Client: The target is tRNA-uridine aminocarboxypropyltransferase from Pseudobdellovibrionaceae.

Target sequence: MNQPFSRKRKTINPCPTCFLHRQRCICDSIPKLDLKTRLSLIIHAKEMKRTTNTGRLALQALTNSQMIVRGSTTERVDLSSLLDPNYETYVLFPSDDALNLEDLQPQKPVQLIVSDGNWRQASKLNTRHPELGHLPRVKIGAANTAKYHLRKEHFSEGLSTLEAIALAFRIVEGEAVGDSLLALYHKKLTATLEGRGVNLEK

Starting nanobody, numbered sequentially: QVQLVESGGGLVQPGGSLRLSCVASGFTSDYTIDNWFRQAPGKEREFVAGVYGGVGLTYYADSVKGRFTVSRDDAKNTVYLQMNSLKPEDTGVYYCKRLDLPTGRELWGQGTQVTVSS

Modelled complex:
Amino acid sequence: MNQPFSRKRKTINPCPTCFLHRQRCICDSIPKLDLKTRLSLIIHAKEMKRTTNTGRLALQALTNSQMIVRGSTTERVDLSSLLDPNYETYVLFPSDDALNLEDLQPQKPVQLIVSDGNWRQASKLNTRHPELGHLPRVKIGAANTAKYHLRKEHFSEGLSTLEAIALAFRIVEGEAVGDSLLALYHKKLTATLEGRGVNLEK
Amino acid sequence: QVQLVESGGGLVQPGGSLRLSCVASGFTSDYTIDNWFRQAPGKEREFVAGVYGGVGLTYYADSVKGRFTVSRDDAKNTVYLQMNSLKPEDTGVYYCKRLDLPTGRELWGQGTQVTVSS
């Protein structure tokens, strides 16, 4: 039964794992991927409650992953796991001087640091944590944004957090892993938009 | 029923070029990943190249980087694999695969033979 007046941005009693309305829950579709590559997601404390946050969904899918919360005025963040010498550690950040992720030839398992949020939040990471400033930056290859005009706003930053993670893992772990994560991203996107009354499959 | 049809295979000498096409029918989704795989006799099917339609990113196996180019023409619902500087080790049956990302549905073509020999 369609209601003509729905309240935007409110999900009553959402799934605690995927943050969708319970009848649109996608938790049965979350893959469990046990990989050598580690994801380290850095999230600002103010972003922890956003239901549209896709980066935290990656943590549910990737068993070798962690969340590091920054921006609390009462706690210093512990970054020691990001400096683990058992990993070759890279920051996913699309700067001009970033290495192409596909060109890496790592001799150890890779750790990818991803900052959840927009580029402004990622830039604050370098300012707030200069000890990470020596870590090499990597980028996913250039996107052909002219072909996908309807998504211009997304392409000014490149990608959502889960989408970026999926494409990076497609490069470092192979197509099956990346395609699983991309499918998860698109299931989340589709379920979110259908909850708002938008049909993407036309 | 086959919804993906590959074409453009054939016999070519080393150093030559071929362009494979994969025509899709019955698809209405704009969010797909299109991959090319190949399989030599007695070997497992291996990834060759792919394109993510969401942002147009392309991916290549190390063995084909710099020689092969994958592309997509949405108006024709067709995926291409341009293969240059072909080597005997590129010989095999080439398959296109389309993953519809919102549903997780996979479709495979029947394959097209590529033979590189002197």

Consultant: All structures and binding effects here are computed estimates, untested by experiment.

Client: Can you tell me whether G53N/P102L makes this a weaker binder?

Consultant: Yes, it is predicted to be weaker. The binder's Gly53, in CDR2, has no lasting target contact, and its Pro102, in CDR3, only grazes the target's His186 and Thr190. The variant has no reliable modeled placement. Glycine and proline both influence loop shape, but those sparse contacts don't explain the loss.

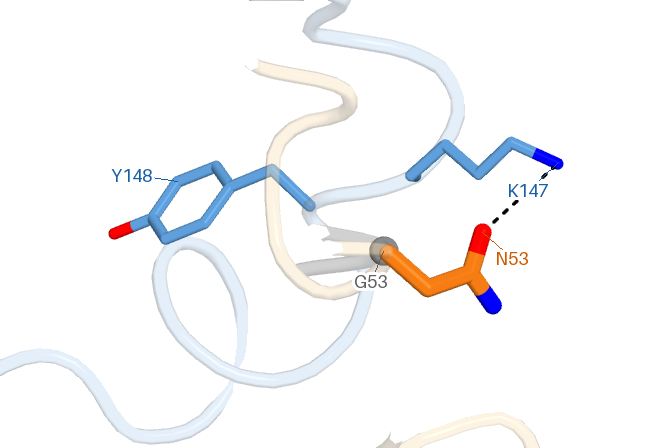
G53N near the target's Lys147 and Tyr148, with the old side chain gray, the new one orange and target residues blue. Only one of the repeated predictions is pictured each time, with dashes for its possible hydrogen bonds; only those that persist from model to model count as bonds in the text.

Client: How does Y59R/L101F change affinity?

Consultant: It probably lowers it. The binder's Tyr59, in CDR2, rests against the target's Arg170 and Ile171, while its Leu101, in CDR3, lies on the target's Leu182, Ala183 and His186. The new binding arrangement is uncertain. Arginine might be repelled by Arg170, or phenylalanine might crowd the helix.

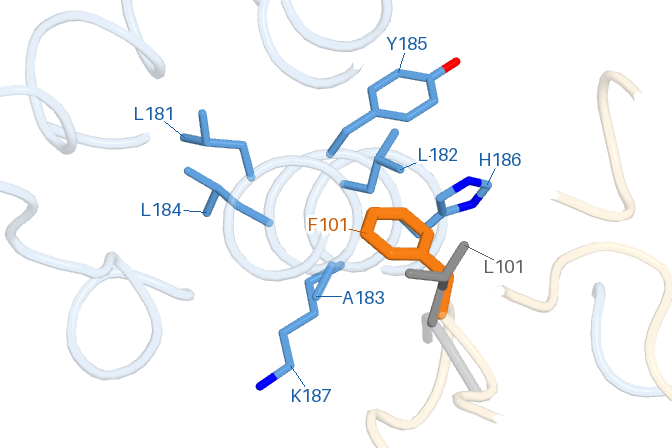
L101F overlaid on the parent's pose, beside target residues Leu181 through Lys187.

Client: What's Y52S likely to do to binding?

Consultant: Likely diminish it. The binder's Tyr52, in CDR2, hydrogen-bonds to the target's Glu163 and His186 and packs against Glu163, Leu167 and Leu182. With serine, no convincing complex emerges. It keeps a hydroxyl, but presumably lacks the reach for those bonds and the surface to cover the leucines.

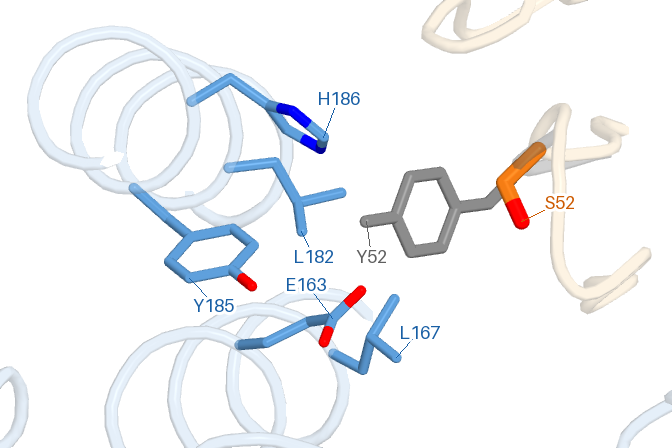
Y52S overlaid on the parent's pose, with the target's Glu163, Leu167, Leu182 and His186.

Client: Should V55Y/L101F be avoided?

Consultant: Yes, predicted binding drops. The binder's Val55, in CDR2, touches the target's Ala143 and Phe155 and makes a backbone-to-backbone hydrogen bond with its Asn144. Both swaps replace an aliphatic side chain with a larger ring, and the model cannot place the variant reliably. Crowding is plausible at either site.

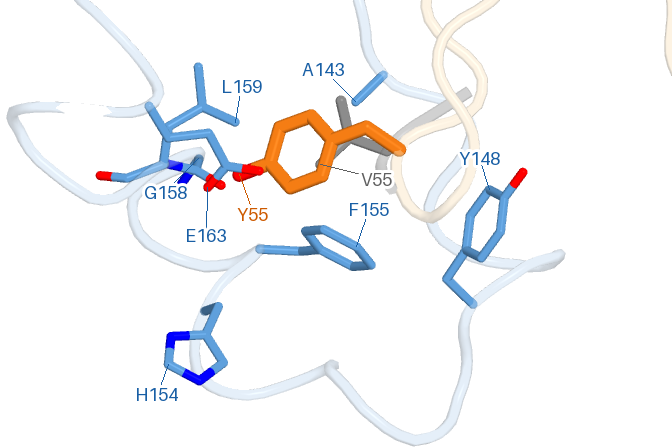
V55Y overlaid on the parent's pose, near the target's Ala143, Tyr148 and Phe155.

Client: What is the expected binding outcome of I33L/N35G?

Consultant: Probably diminished binding. In the binder's CDR1, Ile33 sits against the target's Asp179 and Leu182, and Asn35 hydrogen-bonds to the target's Arg170 and Asp179. The variant's position is unresolved. Glycine has no side chain to make those bonds, though leucine's different branching could also matter.

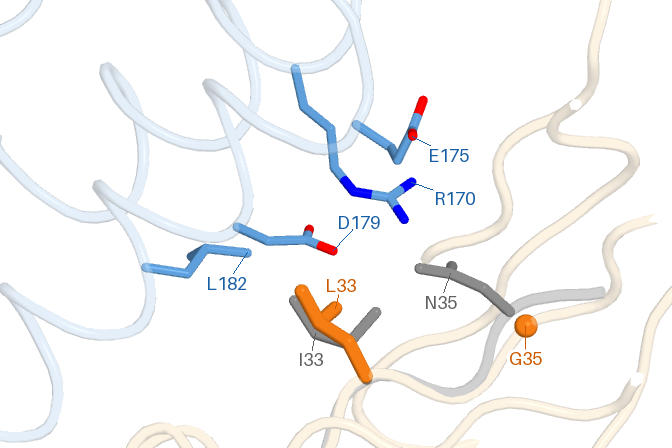
I33L/N35G overlaid on the parent's pose, with the target's Arg170, Asp179 and Leu182.

Client: Does Y59Q make the binder weaker?

Consultant: Yes, weaker in the prediction. Glutamine replaces the ring lying against the target's Arg170 and Ile171, and no dependable arrangement results. In this parent, a flexible amide apparently cannot make up for the lost packing.

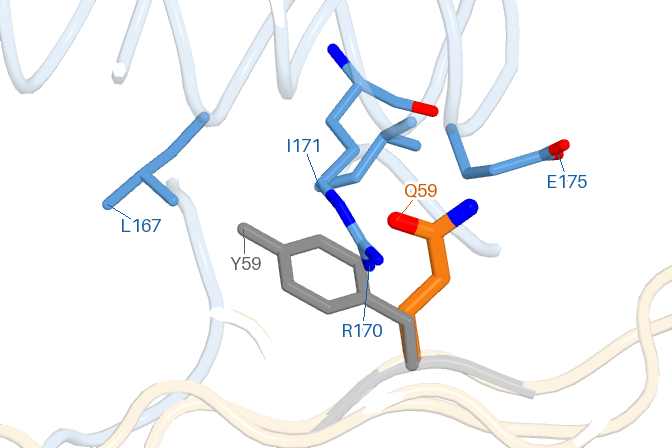
Y59Q overlaid on the parent's pose, beside the target's Arg170 and Ile171.

Client: How does Y31E/I33K affect affinity?

Consultant: It probably lowers it. The binder's Tyr31, in CDR1, leans on the target's Arg151 and His186. Glutamate could in principle pair with Arg151, and lysine at binder position 33 with the target's Asp179, yet the modeled complex is unreliable. I suspect the charges don't repay the packing given up, though the swaps can't be judged separately.

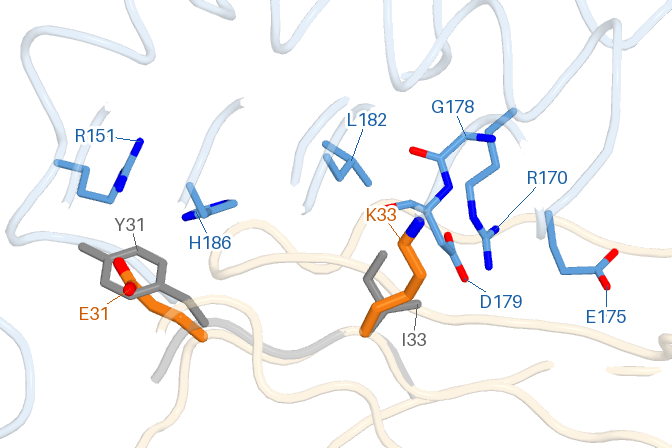
Y31E/I33K overlaid on the parent's pose, with the target's Arg151, Asp179, Leu182 and His186.

Client: What's N35S likely to do?

Consultant: Likely reduce binding, with no clear placement on the target. Asparagine's amide both donates and accepts hydrogen bonds, which suits the target's neighboring Asp179 and Arg170. Serine is probably too short to bridge them, which also fits the result with glycine.

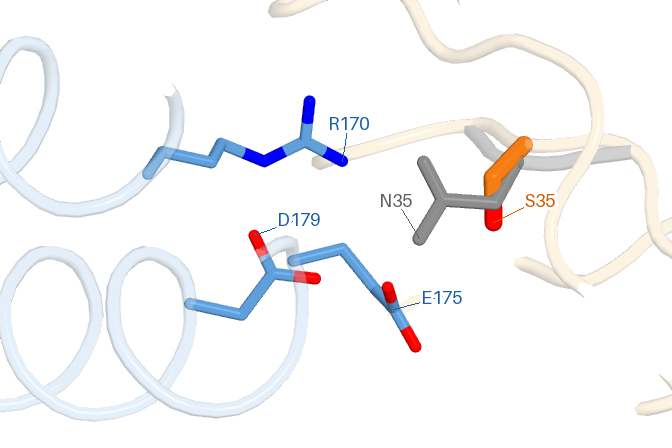
N35S overlaid on the parent's pose, near the target's Arg170, Glu175 and Asp179.

Client: Should Y52F be avoided?

Consultant: Yes, computed binding falls. Phenylalanine keeps the ring but lacks the hydroxyl for bonding to the target's Glu163 and His186, and the complex becomes uncertain. Taken with the serine design, this suggests that the site needs ring and hydroxyl together.

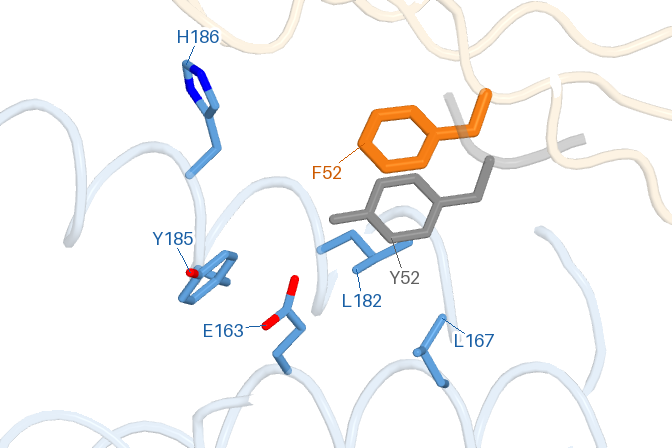
Y52F among the target's Glu163, Leu167, Leu182 and His186.

Client: What outcome is expected from I33Y/L101F?

Consultant: Probably diminished binding. Both binder positions touch the target's Leu182 in the parent, so two larger rings may overfill that stretch of helix, although no trustworthy model shows it. L101F has now appeared in several losing designs, but always with another swap, so its own effect is unknown.

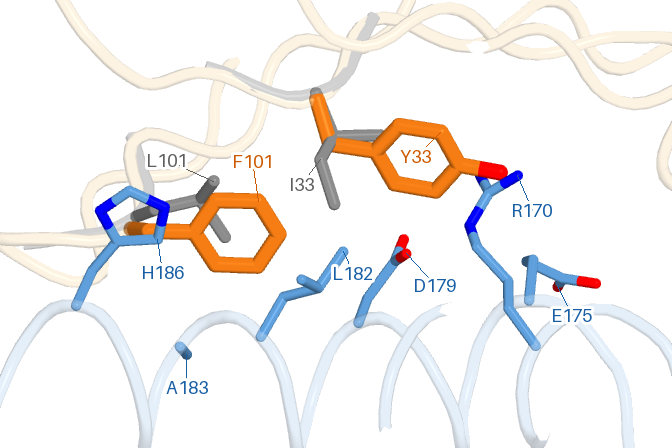
I33Y/L101F overlaid on the parent's pose, with the target's Asp179, Leu182, Ala183 and His186.

Client: Can you tell me whether S29L/V55I makes this a weaker binder?

Consultant: It is predicted to be stronger, in fact, and becomes the parent. Binder position 29, in CDR1, has no persistent target contact as serine or leucine. The binder's Ile55 now packs against the target's Tyr148, replacing valine's contacts with Ala143 and Phe155 and its backbone bond to Asn144. The slightly longer hydrophobic side chain may suit that aromatic surface, but an indirect contribution from Leu29 remains possible.

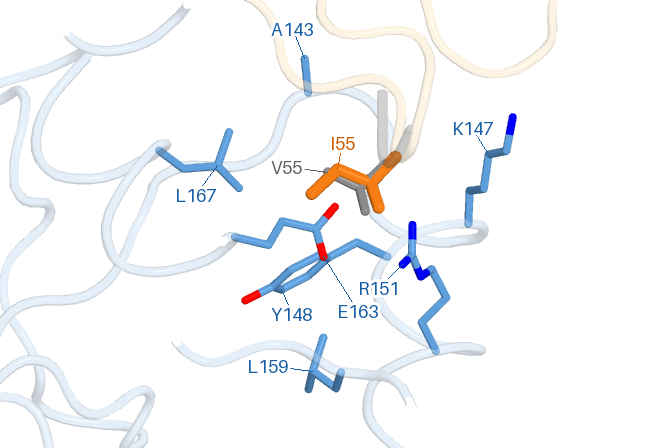
V55I near the target's Ala143, Tyr148 and Arg151.

Client: How does L57F/Y59Q change affinity?

Consultant: It probably raises it, and both swaps join the parent. In CDR2, the binder's Leu57 touches the target's Ile140 and Leu167. Phe57 keeps those contacts, adds Ile171 and Asn144, and makes a backbone hydrogen bond to Asn144. The binder's Gln59 gives up tyrosine's contact with Ile171, but still lies against the target's Arg170 and now hydrogen-bonds to its side chain and backbone.

Y59Q alone is unfavorable in the starting design. Perhaps Phe57 takes over covering Ile171, freeing position 59 for a polar role. The parent also carries S29L/V55I by now, so that explanation is only an inference.

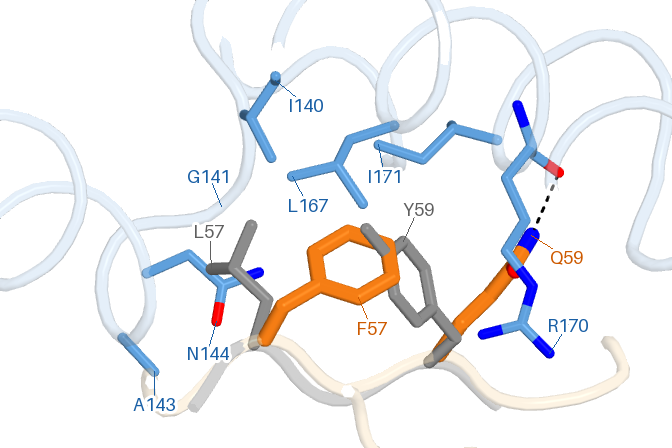
L57F/Y59Q with the target's Ile140, Asn144, Leu167, Arg170 and Ile171.

Client: What's I33V likely to do to binding?

Consultant: Likely enhance it, so Val33 is carried forward. In this parent, the binder's Ile33 touches the target's Arg170 and Asp179, whereas valine touches only Asp179. The contacts alone don't explain the gain. Trimming a methyl group may ease crowding beside the charged pair that the binder's Asn35 engages.

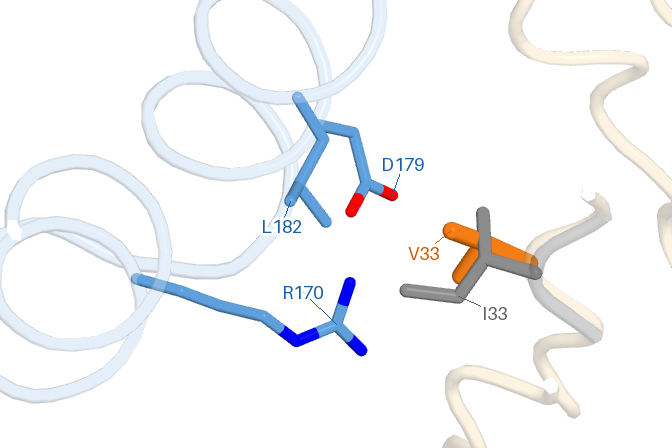
I33V beside the target's Arg170, Asp179 and Leu182.

Client: Should V33Y be avoided?

Consultant: Yes, predicted binding drops sharply. Tyrosine replaces the compact side chain resting on the target's Asp179, and the binder no longer has a credible placement. This single swap supports the idea that space here is tight, consistent with the earlier losses in designs carrying leucine, lysine or tyrosine at this position.

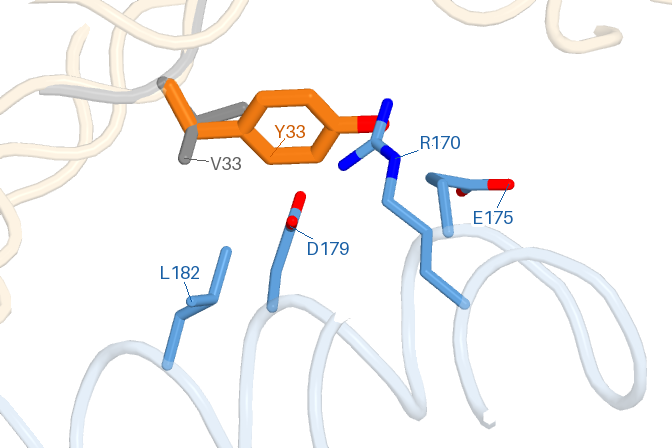
V33Y overlaid on the parent's pose, near the target's Arg170, Asp179 and Leu182.

Client: What is the expected binding outcome of Y52F/F57V?

Consultant: Probably greatly diminished binding, so the parent stays. The binder loses the hydroxyl serving the target's Glu163 and His186, along with the ring covering its Ile140, Leu167 and Ile171. The resulting arrangement is unresolved. Y52F is already unfavorable alone in the starting design, so I can't say how much F57V adds.

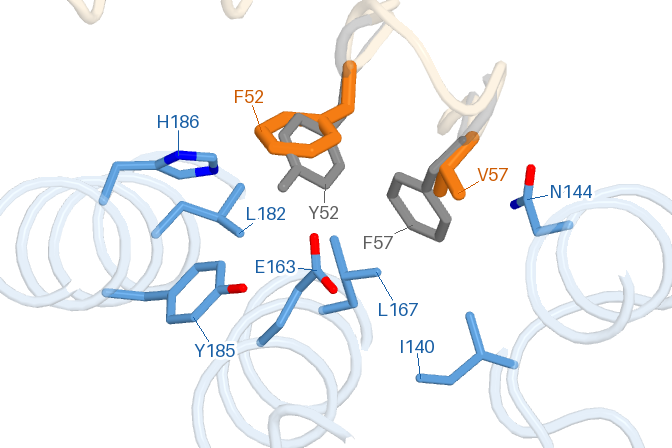
Y52F/F57V overlaid on the parent's pose, with the target's Ile140, Glu163, Leu167 and His186.

Client: Which design comes out best overall?

Consultant: The one carrying S29L/I33V/V55I/L57F/Y59Q. It is predicted to bind far better than the start, with a confidently modeled interface.

Final sequence: QVQLVESGGGLVQPGGSLRLSCVASGFTLDYTVDNWFRQAPGKEREFVAGVYGGIGFTQYADSVKGRFTVSRDDAKNTVYLQMNSLKPEDTGVYYCKRLDLPTGRELWGQGTQVTVSS

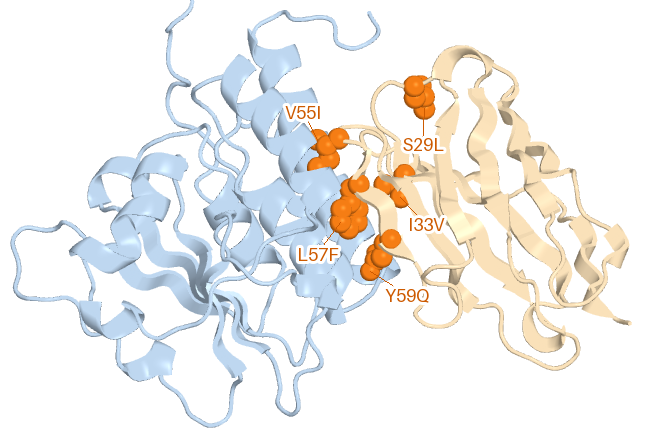
The final complex, with the target pale blue, the binder pale orange and side chains differing from the start as orange spheres.

Client: What does this target want from a binder?

Consultant: The predictions favor precise polar contacts amid well-fitted hydrophobic packing. The binder's Tyr52 supplies a ring against the target's Leu167 and Leu182 and a hydroxyl for Glu163 and His186. Its Asn35 bridges the target's Arg170 and Asp179, next to a small Val33.

In CDR2, they favor Ile55 against the target's Tyr148 and Arg151, and an aromatic Phe57 over its Ile140, Leu167 and Ile171, accompanied by Gln59 bonding to Arg170. The binder's Leu101 covers the target's Leu182, Ala183 and His186, with binder Tyr31 and Pro102 also touching His186. From the framework, Phe37 and Phe47 rest on the target's Glu175, and Lys65 forms a salt bridge with its Glu102.

The predictions argue against removing Tyr52's ring or hydroxyl, shortening Asn35, putting a bulky residue at 33, or introducing Gln59 without the accompanying swaps. Rings at binder positions 55 and 101 and charges at 31, 33 and 59 also warrant caution, although that evidence comes only from paired swaps.